# Side-chain swaps in a nanobody against ribosomal protein S1

How can a binder suit a surface where aromatic rings, small polar groups and charges of both signs lie close together? Covering a nonpolar group is usually favorable, but a polar group that loses its water needs a new partner. That is the problem posed by this largely helical site on ribosomal protein S1 from Enterobacterales.

The target sequence, which may be one domain of the protein: MSGSGSFSSNSTSKFYACERLKFYTHIRSPNPLLAKKIKIGDILMVDLIEDSICAIFGGDIVGGITSEHYQNLFKCITGGTIYQASVCELNHGQIKVFVYSV

The starting nanobody (VHH): EVQLVESGGGVVQPGGSLRLSCAASGFTFRYYIMYWYRQAAGIERELIAAIDVFGDTEYVDSVKGRFTISRDNSENTMYLQMNSLRAEDTGLYYCARPQRGARDLDSEDAYIWGQGTLVTVSS

Backbone model:
């Protein structure tokens, strides 16, 4: 059992396990112009735009993220954790991504 | 300009109560998890409580049951109700807002801080 003092600057991981949050999902309402520029393996930023979690490519909104993990992702982003989404599949304008913390 | 201003600190006897306030400005308060930290002399700042954007709260064991964090999004203000105060609660109390995109959430640079409000619990 660790009895060593932890730093008082301990991260929010004491309260939220944000670094372990990762999942696959499909982008909601993908922008069709961006969808044809995006390739498998491209990295999208994940961030809040107003009240919605969005995937962002080159500074432009690609679409939304509305997974079963939405509330936890929202908490973690508002706690300062950075997320990215790696493009895994492209199928007839549908974009599947893997969301993970960096 | 992002600002956090703490108030409500003072001198109290053990067993007493204080209510701290953190007034926030310059950002969209309701979109951020907010934290209370404290710092005793000669010690690094320690996290004591958090309140998320849905109003759910978390506490470290040393204050659980004695301290209550809350927020009023219409007033851009976070509070800390401190009851059953002990000598070891003495210190500077800071509210903190996380910076988005910080590379190391264990660093003080990952947060925007107020100036702190002093709480002294003396017998």
């Amino acid at each position: 059992m660790s009895g060593s003092g932890s730093f008082s600057s301990n991260s929010t991981s004491k309260f939220y396990a944000c670094e372990r949050l990762k999942f696959y999902t499909h982008i909601r309402s993908p922008n069709p112009l961006l969808a044809k520029k995006i390739k498998i393996g491209d990295i999208l930023m994940v961030d809040l735009i107003e009240d919605s979690i969005c995937a962002i490519f080159g500074g432009d909104i690609v679409g939304g993220i509305t997974s079963e993990h939405y509330q936890n992702l929202f908490k973690c982003i508002t706690g300062g954790t950075i997320y990215q989404a790696s493009v895994c599949e492209l199928n007839h304008g549908q974009i599947k991504v893997f969301v993970y913390s960096v | 300009e992002v600002q956090l201003v703490e108030s409500g600190g003072g001198v109290v006897q053990p067993g007493g109560s204080l209510r701290l306030s953190c007034a926030a400005s310059g950002f969209t308060f309701r979109y951020y998890i907010m934290y209370w930290y404290r710092q005793a002399a000669g010690i690094e700042r320690e996290l004591i409580a958090a309140i998320d954007v849905f109003g759910d709260t978390e506490y470290v064991d040393s204050v659980k049951g004695r301290f209550t964090i809350s927020r009023d999004n219409s007033e851009n203000t976070m509070y800390l109700q401190m009851n059953s105060l002990r000598a070891e609660d003495t210190g500077l109390y800071y509210c903190a807002r996380p910076q988005r995109g910080a590379r190391d959430l264990d660093s003080e640079d990952a947060y925007i801080w107020g100036q702190g409000t002093l709480v002294t619990v003396s017998s």

All structures and binding outcomes here are computed, and none is measured. Residues are numbered sequentially along each chain rather than by an antibody scheme. Each mutant is made from the baseline, the best design so far, and is compared with it.

1. Is the binder improved by Y32L? It appears not; predicted binding worsens. The swap replaces an aromatic ring and its hydroxyl in CDR1 with a smaller, branched side chain. Neither the start nor the mutant can be placed reliably on the target, so contacts cannot explain the decline.

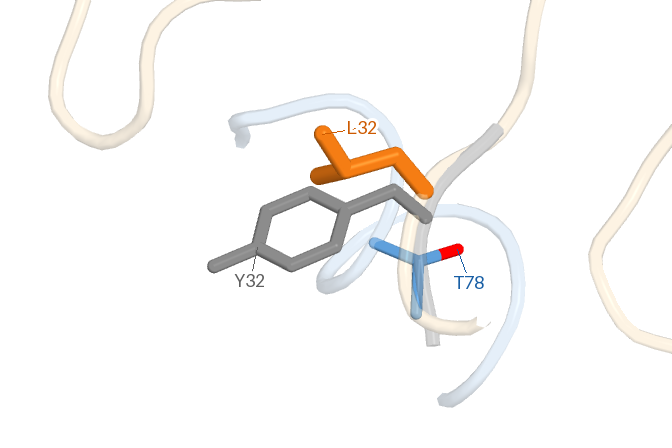
The Y32L swap near target Thr78, with the old side chain in gray, the new one in orange and the target's residues in blue. Throughout, dashed lines are the polar contacts of just the one model drawn; only those that persist from model to model count as bonds in the text.

2. How does I33A alter the interaction with the target? The modelled interaction is diminished. Alanine removes most of a nonpolar CDR1 side chain, which may leave less surface for packing. That remains a guess, because the position of the binder is uncertain both before and after.

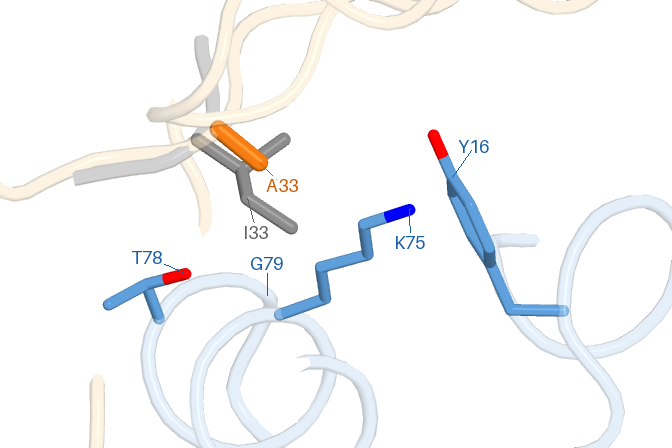
The I33A swap with target Tyr16, Lys75, Thr78 and Gly79.

3. In what direction, if any, would V53S move binding? Downward, by prediction. A small hydrophobic residue in CDR2 becomes a smaller polar one. The position may prefer nonpolar bulk, but neither model is dependable enough to show a lost contact.

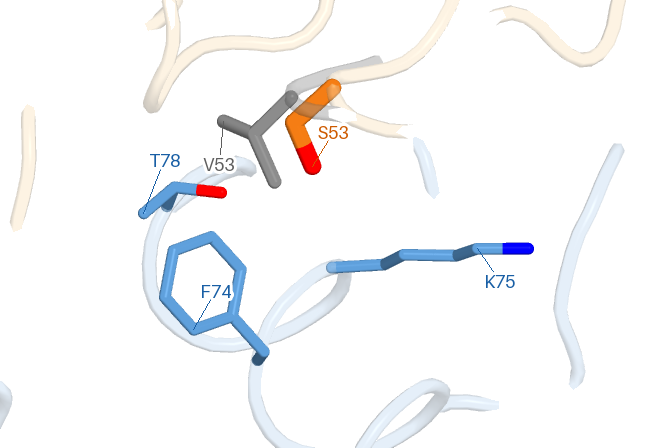
The V53S swap with target Phe74, Lys75 and Thr78.

4. Does P98N make a better binder? Apparently not; computed binding weakens. Proline restrains the backbone, so asparagine could loosen CDR3, although no trustworthy complex is available for either version. The starting design remains the baseline.

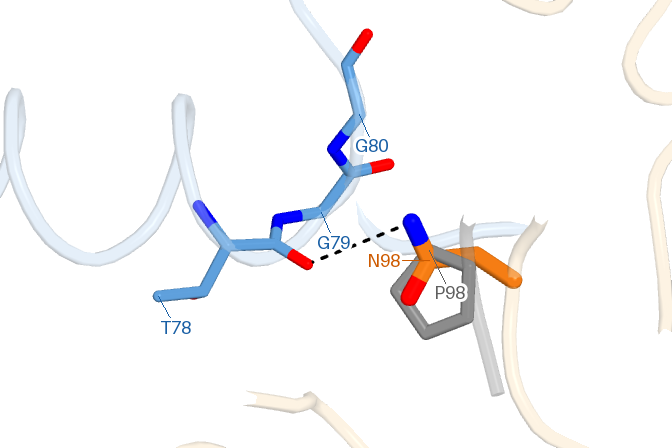
The P98N swap with target Thr78, Gly79 and Gly80.

5. What does G101R do to the interaction? It greatly enhances it in the prediction, and the binder now takes up a well-defined position. In CDR3, the new Arg101 forms a salt bridge with target Asp47, lies against Ile82 and makes a backbone-to-backbone hydrogen bond with Gly80. Arginine plausibly suits this patch because it offers a positive tip to the acid and a long carbon stem to the isoleucine, whereas glycine offers neither. G101R is carried forward.

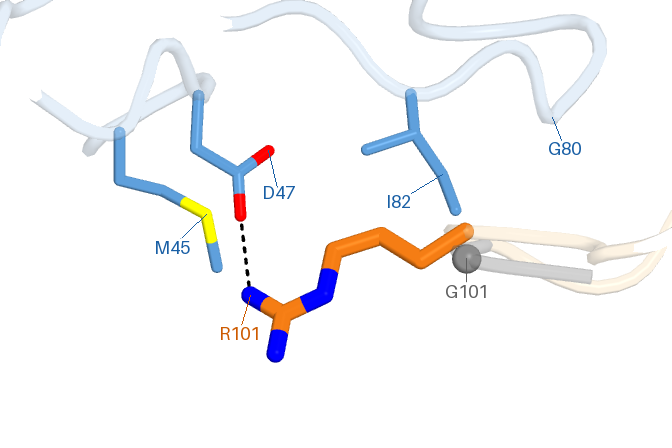
The G101R swap with target Met45, Asp47, Gly80 and Ile82.

6. Which way, if at all, does Y35L shift binding? Upward, according to the model. Tyr35 in CDR1 rests against target Thr12 and Tyr16, and leucine keeps only the Thr12 contact. Nearby, binder Tyr37 gains packing with target Asn10 and a hydrogen bond to its backbone. Binder Leu47 leaves Thr12 and hydrogen-bonds to Asn10 through its own backbone. The smaller side chain may let the framework settle more closely, and Y35L joins the baseline.

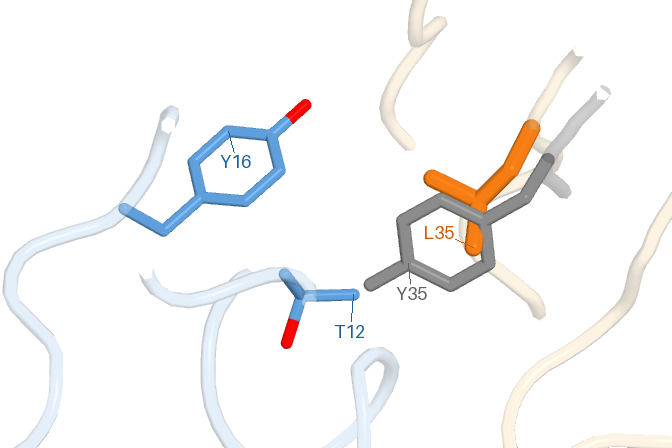
The Y35L swap with target Thr12 and Tyr16.

7. Is the binder improved by Q99T? It appears not; predicted binding is far worse. Gln99 in CDR3 only grazes target Gly79 and Gly80, and threonine makes no consistent contact. So small a loss does not explain so large a fall. Threonine branches next to the backbone and might change the shape of the loop.

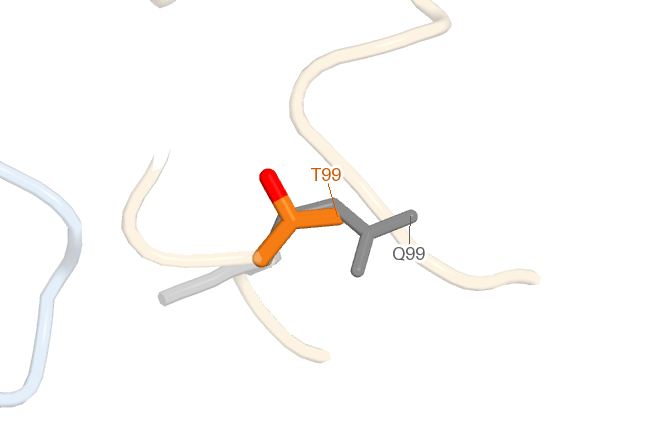
The Q99T swap, with no target residue near enough to be drawn.

8. How does E108R change the interaction? The computed interaction is sharply diminished. Glu108 in CDR3 lies against target Phe7, and with arginine the binder no longer has a reliable placement. The swap lengthens the side chain and reverses its charge. Either could matter, though the glutamate has no salt bridge with the target to lose.

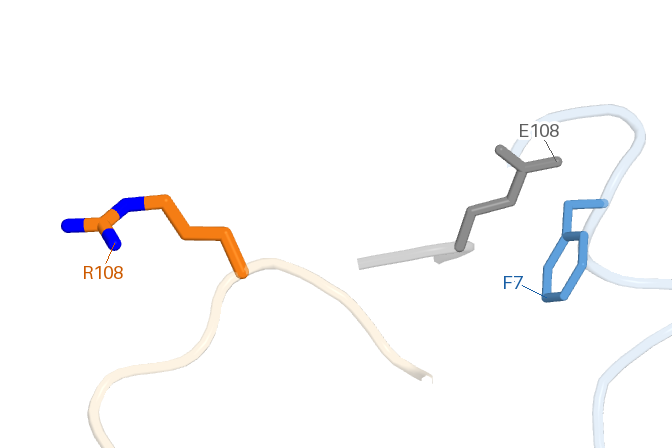
The E108R mutant laid onto the earlier design's pose, with target Phe7.

9. In what direction, if any, would L35W move binding? Steeply downward, by prediction. Tryptophan still touches target Thr12, but the neighboring framework contacts change. Binder Tyr37 loses its packing and hydrogen bond with target Asn10, while binder Arg45 trades its backbone hydrogen bond to Asn10 for bonds to the backbones of Ser6 and Ser8. Leucine outranks both aromatic residues tried here, which suggests that a large ring hinders the fit around Asn10.

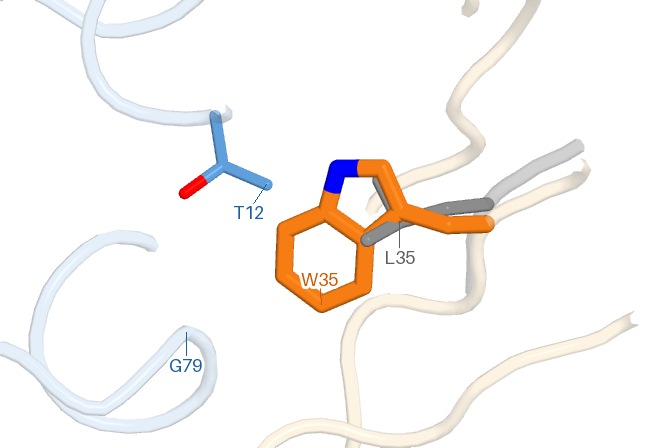
The L35W swap with target Thr12 and Gly79.

10. Does E58L improve the binder? It seems not; modelled binding worsens greatly. Glu58 in CDR2 sits against target Phe15 and Tyr16, whereas the mutant has no clear binding position. Leucine might look a natural partner for two rings, but glutamate can pack with its carbon stem while keeping its charged end in water. That combination may be what this position needs.

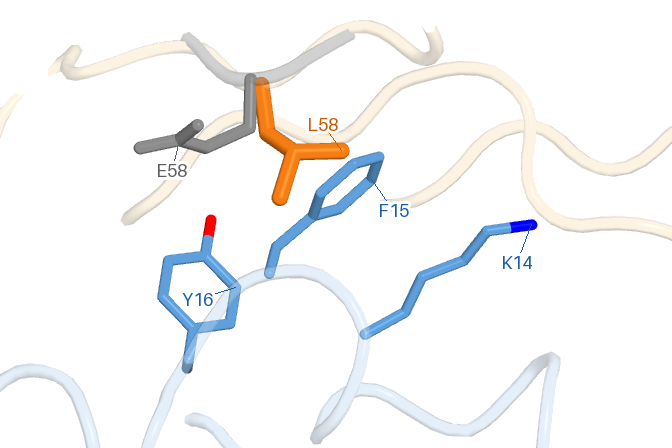
The E58L mutant laid onto the earlier design's pose, with target Lys14, Phe15 and Tyr16.

11. What effect does R100L have on the interaction? The predicted interaction is much weaker. Arg100 in CDR3 contacts target Thr78, and after the swap the arrangement of the complex becomes uncertain. Leucine keeps nonpolar bulk but gives up reach and charge. One packing contact cannot tell us which loss counts.

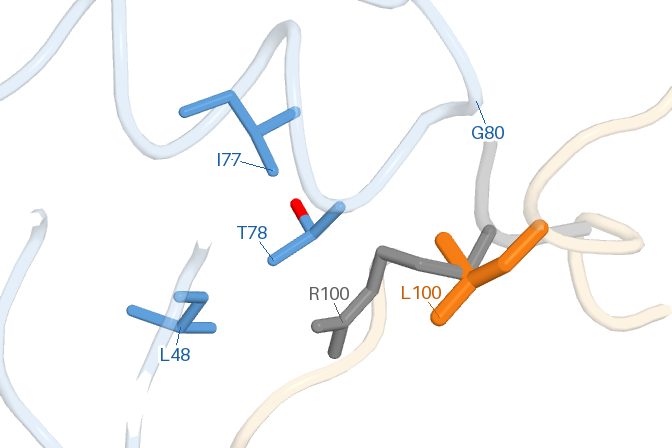
The R100L swap with target Leu48, Ile77, Thr78 and Gly80.

12. Where, if anywhere, does S107T take binding? Far downward, in the computed ranking. Ser107 in CDR3 only brushes target Phe7, yet one added methyl group leaves the binder without a dependable placement. The contacts do not account for this, and an effect on loop conformation is only a possibility.

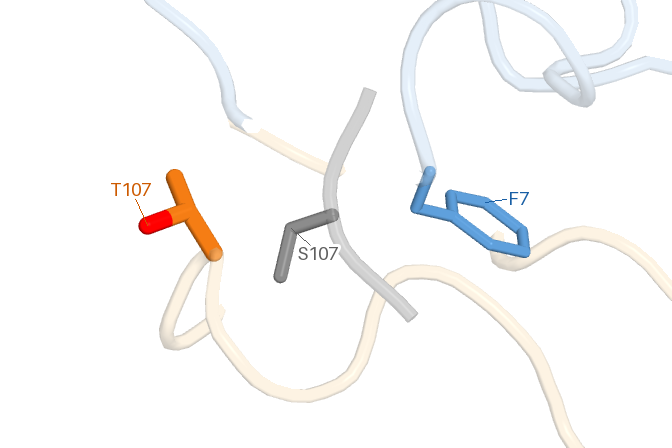
The S107T mutant laid onto the earlier design's pose, with target Phe7.

13. Is the binder better with A102W? It appears not; expected binding falls heavily. Ala102 in CDR3 shares a backbone-to-backbone hydrogen bond with target Gly80, and the mutant yields no convincing complex. Such a bond requires the two main chains to come close, which may leave too little room for tryptophan.

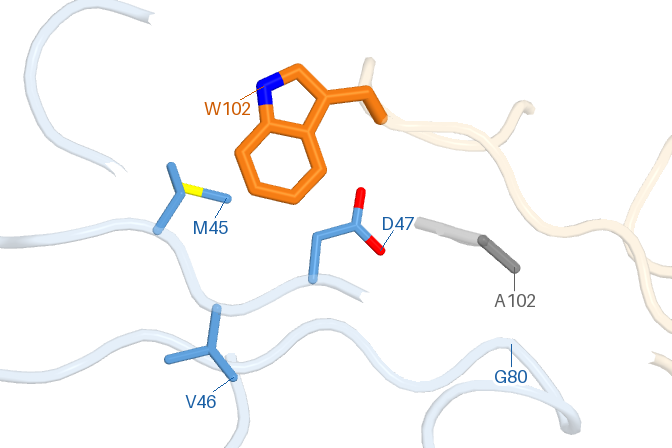
The A102W mutant laid onto the earlier design's pose, with target Met45, Val46, Asp47 and Gly80.

14. How does D52W alter the interaction? It is strongly diminished in the model. Asp52 in CDR2 lies against target Lys75 and forms a salt bridge with it, while the tryptophan version cannot be positioned with confidence. The swap removes the partner for a positive charge and adds a large ring, and both may contribute.

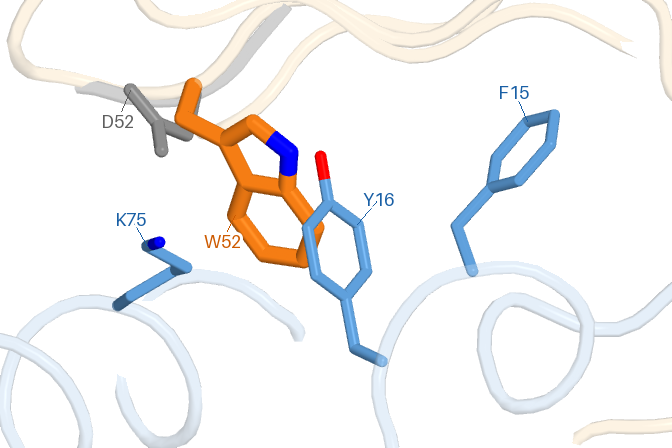
The D52W mutant laid onto the earlier design's pose, with target Phe15, Tyr16 and Lys75.

15. In what direction, if any, would Y31L move binding? Upward, by prediction. Tyr31 in CDR1 contacts target Glu50 and Asp51 and hydrogen-bonds to Asp51. Leucine instead meets target Phe74, and binder Ile33 gains a backbone-to-backbone hydrogen bond with target Thr78. Nonpolar packing and the new main-chain bond seem to outweigh the lost polar contact. Y31L is carried forward.

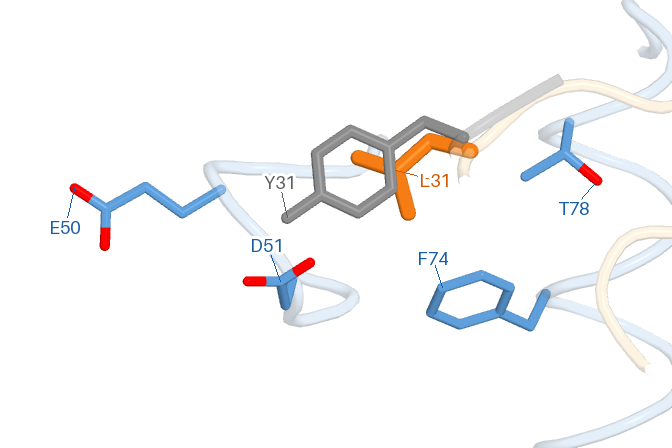
The Y31L swap with target Glu50, Asp51, Phe74 and Thr78.

16. Is the binder improved by L31T? It appears not; predicted binding worsens. Threonine gives up the contact with target Phe74 and only skims Asp51 and Thr78. Binder Ile33 loses its backbone bond to Thr78, although binder Arg100 gains packing there. Threonine is probably too short and polar to do the job of Leu31, which stays.

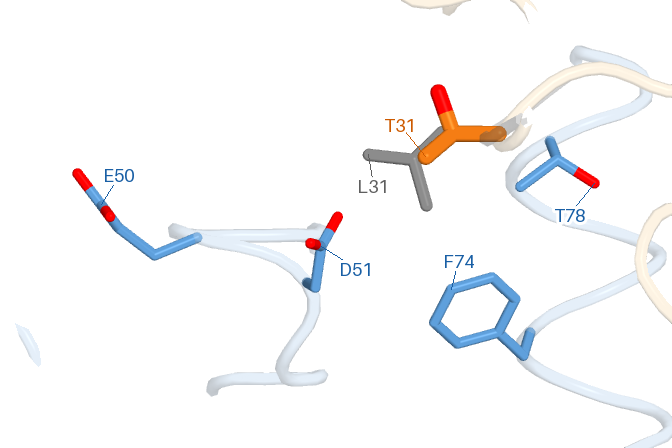
The L31T swap with target Glu50, Asp51, Phe74 and Thr78.

The best design of the series is Y31L+Y35L+G101R. Its interface is modelled with confidence, and its predicted binding is far better than that of the start.

Its sequence: EVQLVESGGGVVQPGGSLRLSCAASGFTFRLYIMLWYRQAAGIERELIAAIDVFGDTEYVDSVKGRFTISRDNSENTMYLQMNSLRAEDTGLYYCARPQRRARDLDSEDAYIWGQGTLVTVSS

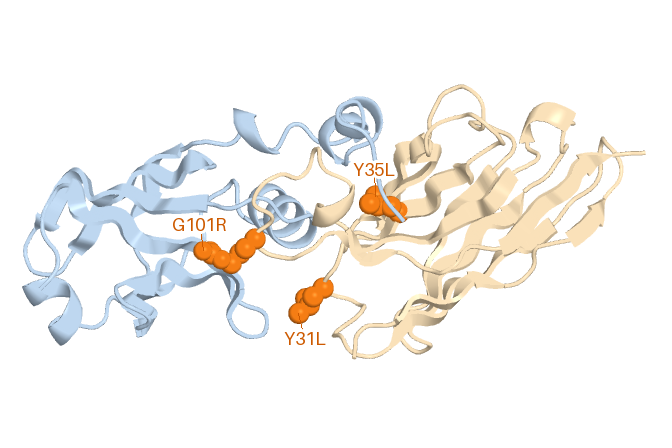
The whole final complex, with the target in pale blue, the binder in pale orange and the side chains that differ from the start as orange spheres.

What does this target want from a binder? In CDR3, the predictions favor arginine at position 101, which brings the largest gain. In the final model it lies against target Ile82 without the earlier Asp47 salt bridge, so charge pairing may be only part of its value. Beside it, binder Arg100 meets target Ile77, and the small Ala102 bonds to the backbone of target Gly80.

In CDR1, they favor medium-sized aliphatic side chains: Leu31 against target Phe74, Leu35 against Thr12, and Ile33 among Tyr16, Lys75, Thr78 and Gly79. In CDR2, they favor nonpolar Val53 against target Phe74 and Thr78, together with two acids, Asp52 for target Lys75 and Glu58 beside Phe15 and Tyr16. The framework shares the interface, with binder Tyr37, Arg45 and Leu47 hydrogen-bonding to target Asn10. Binder Tyr37, Glu108, Tyr111 and Trp113 gather around target Phe7, though only Glu108 in these two groups is tested by a swap.

The predictions disfavor tryptophan at binder positions 35, 52 and 102, smaller side chains in place of Leu31, Ile33 or Val53, and the swaps that remove or reverse charge at 52, 58, 100 and 108. They also favor keeping Tyr32, Pro98, Gln99 and Ser107. The last two hardly touch the target, so a residue with little contact is not necessarily free to change.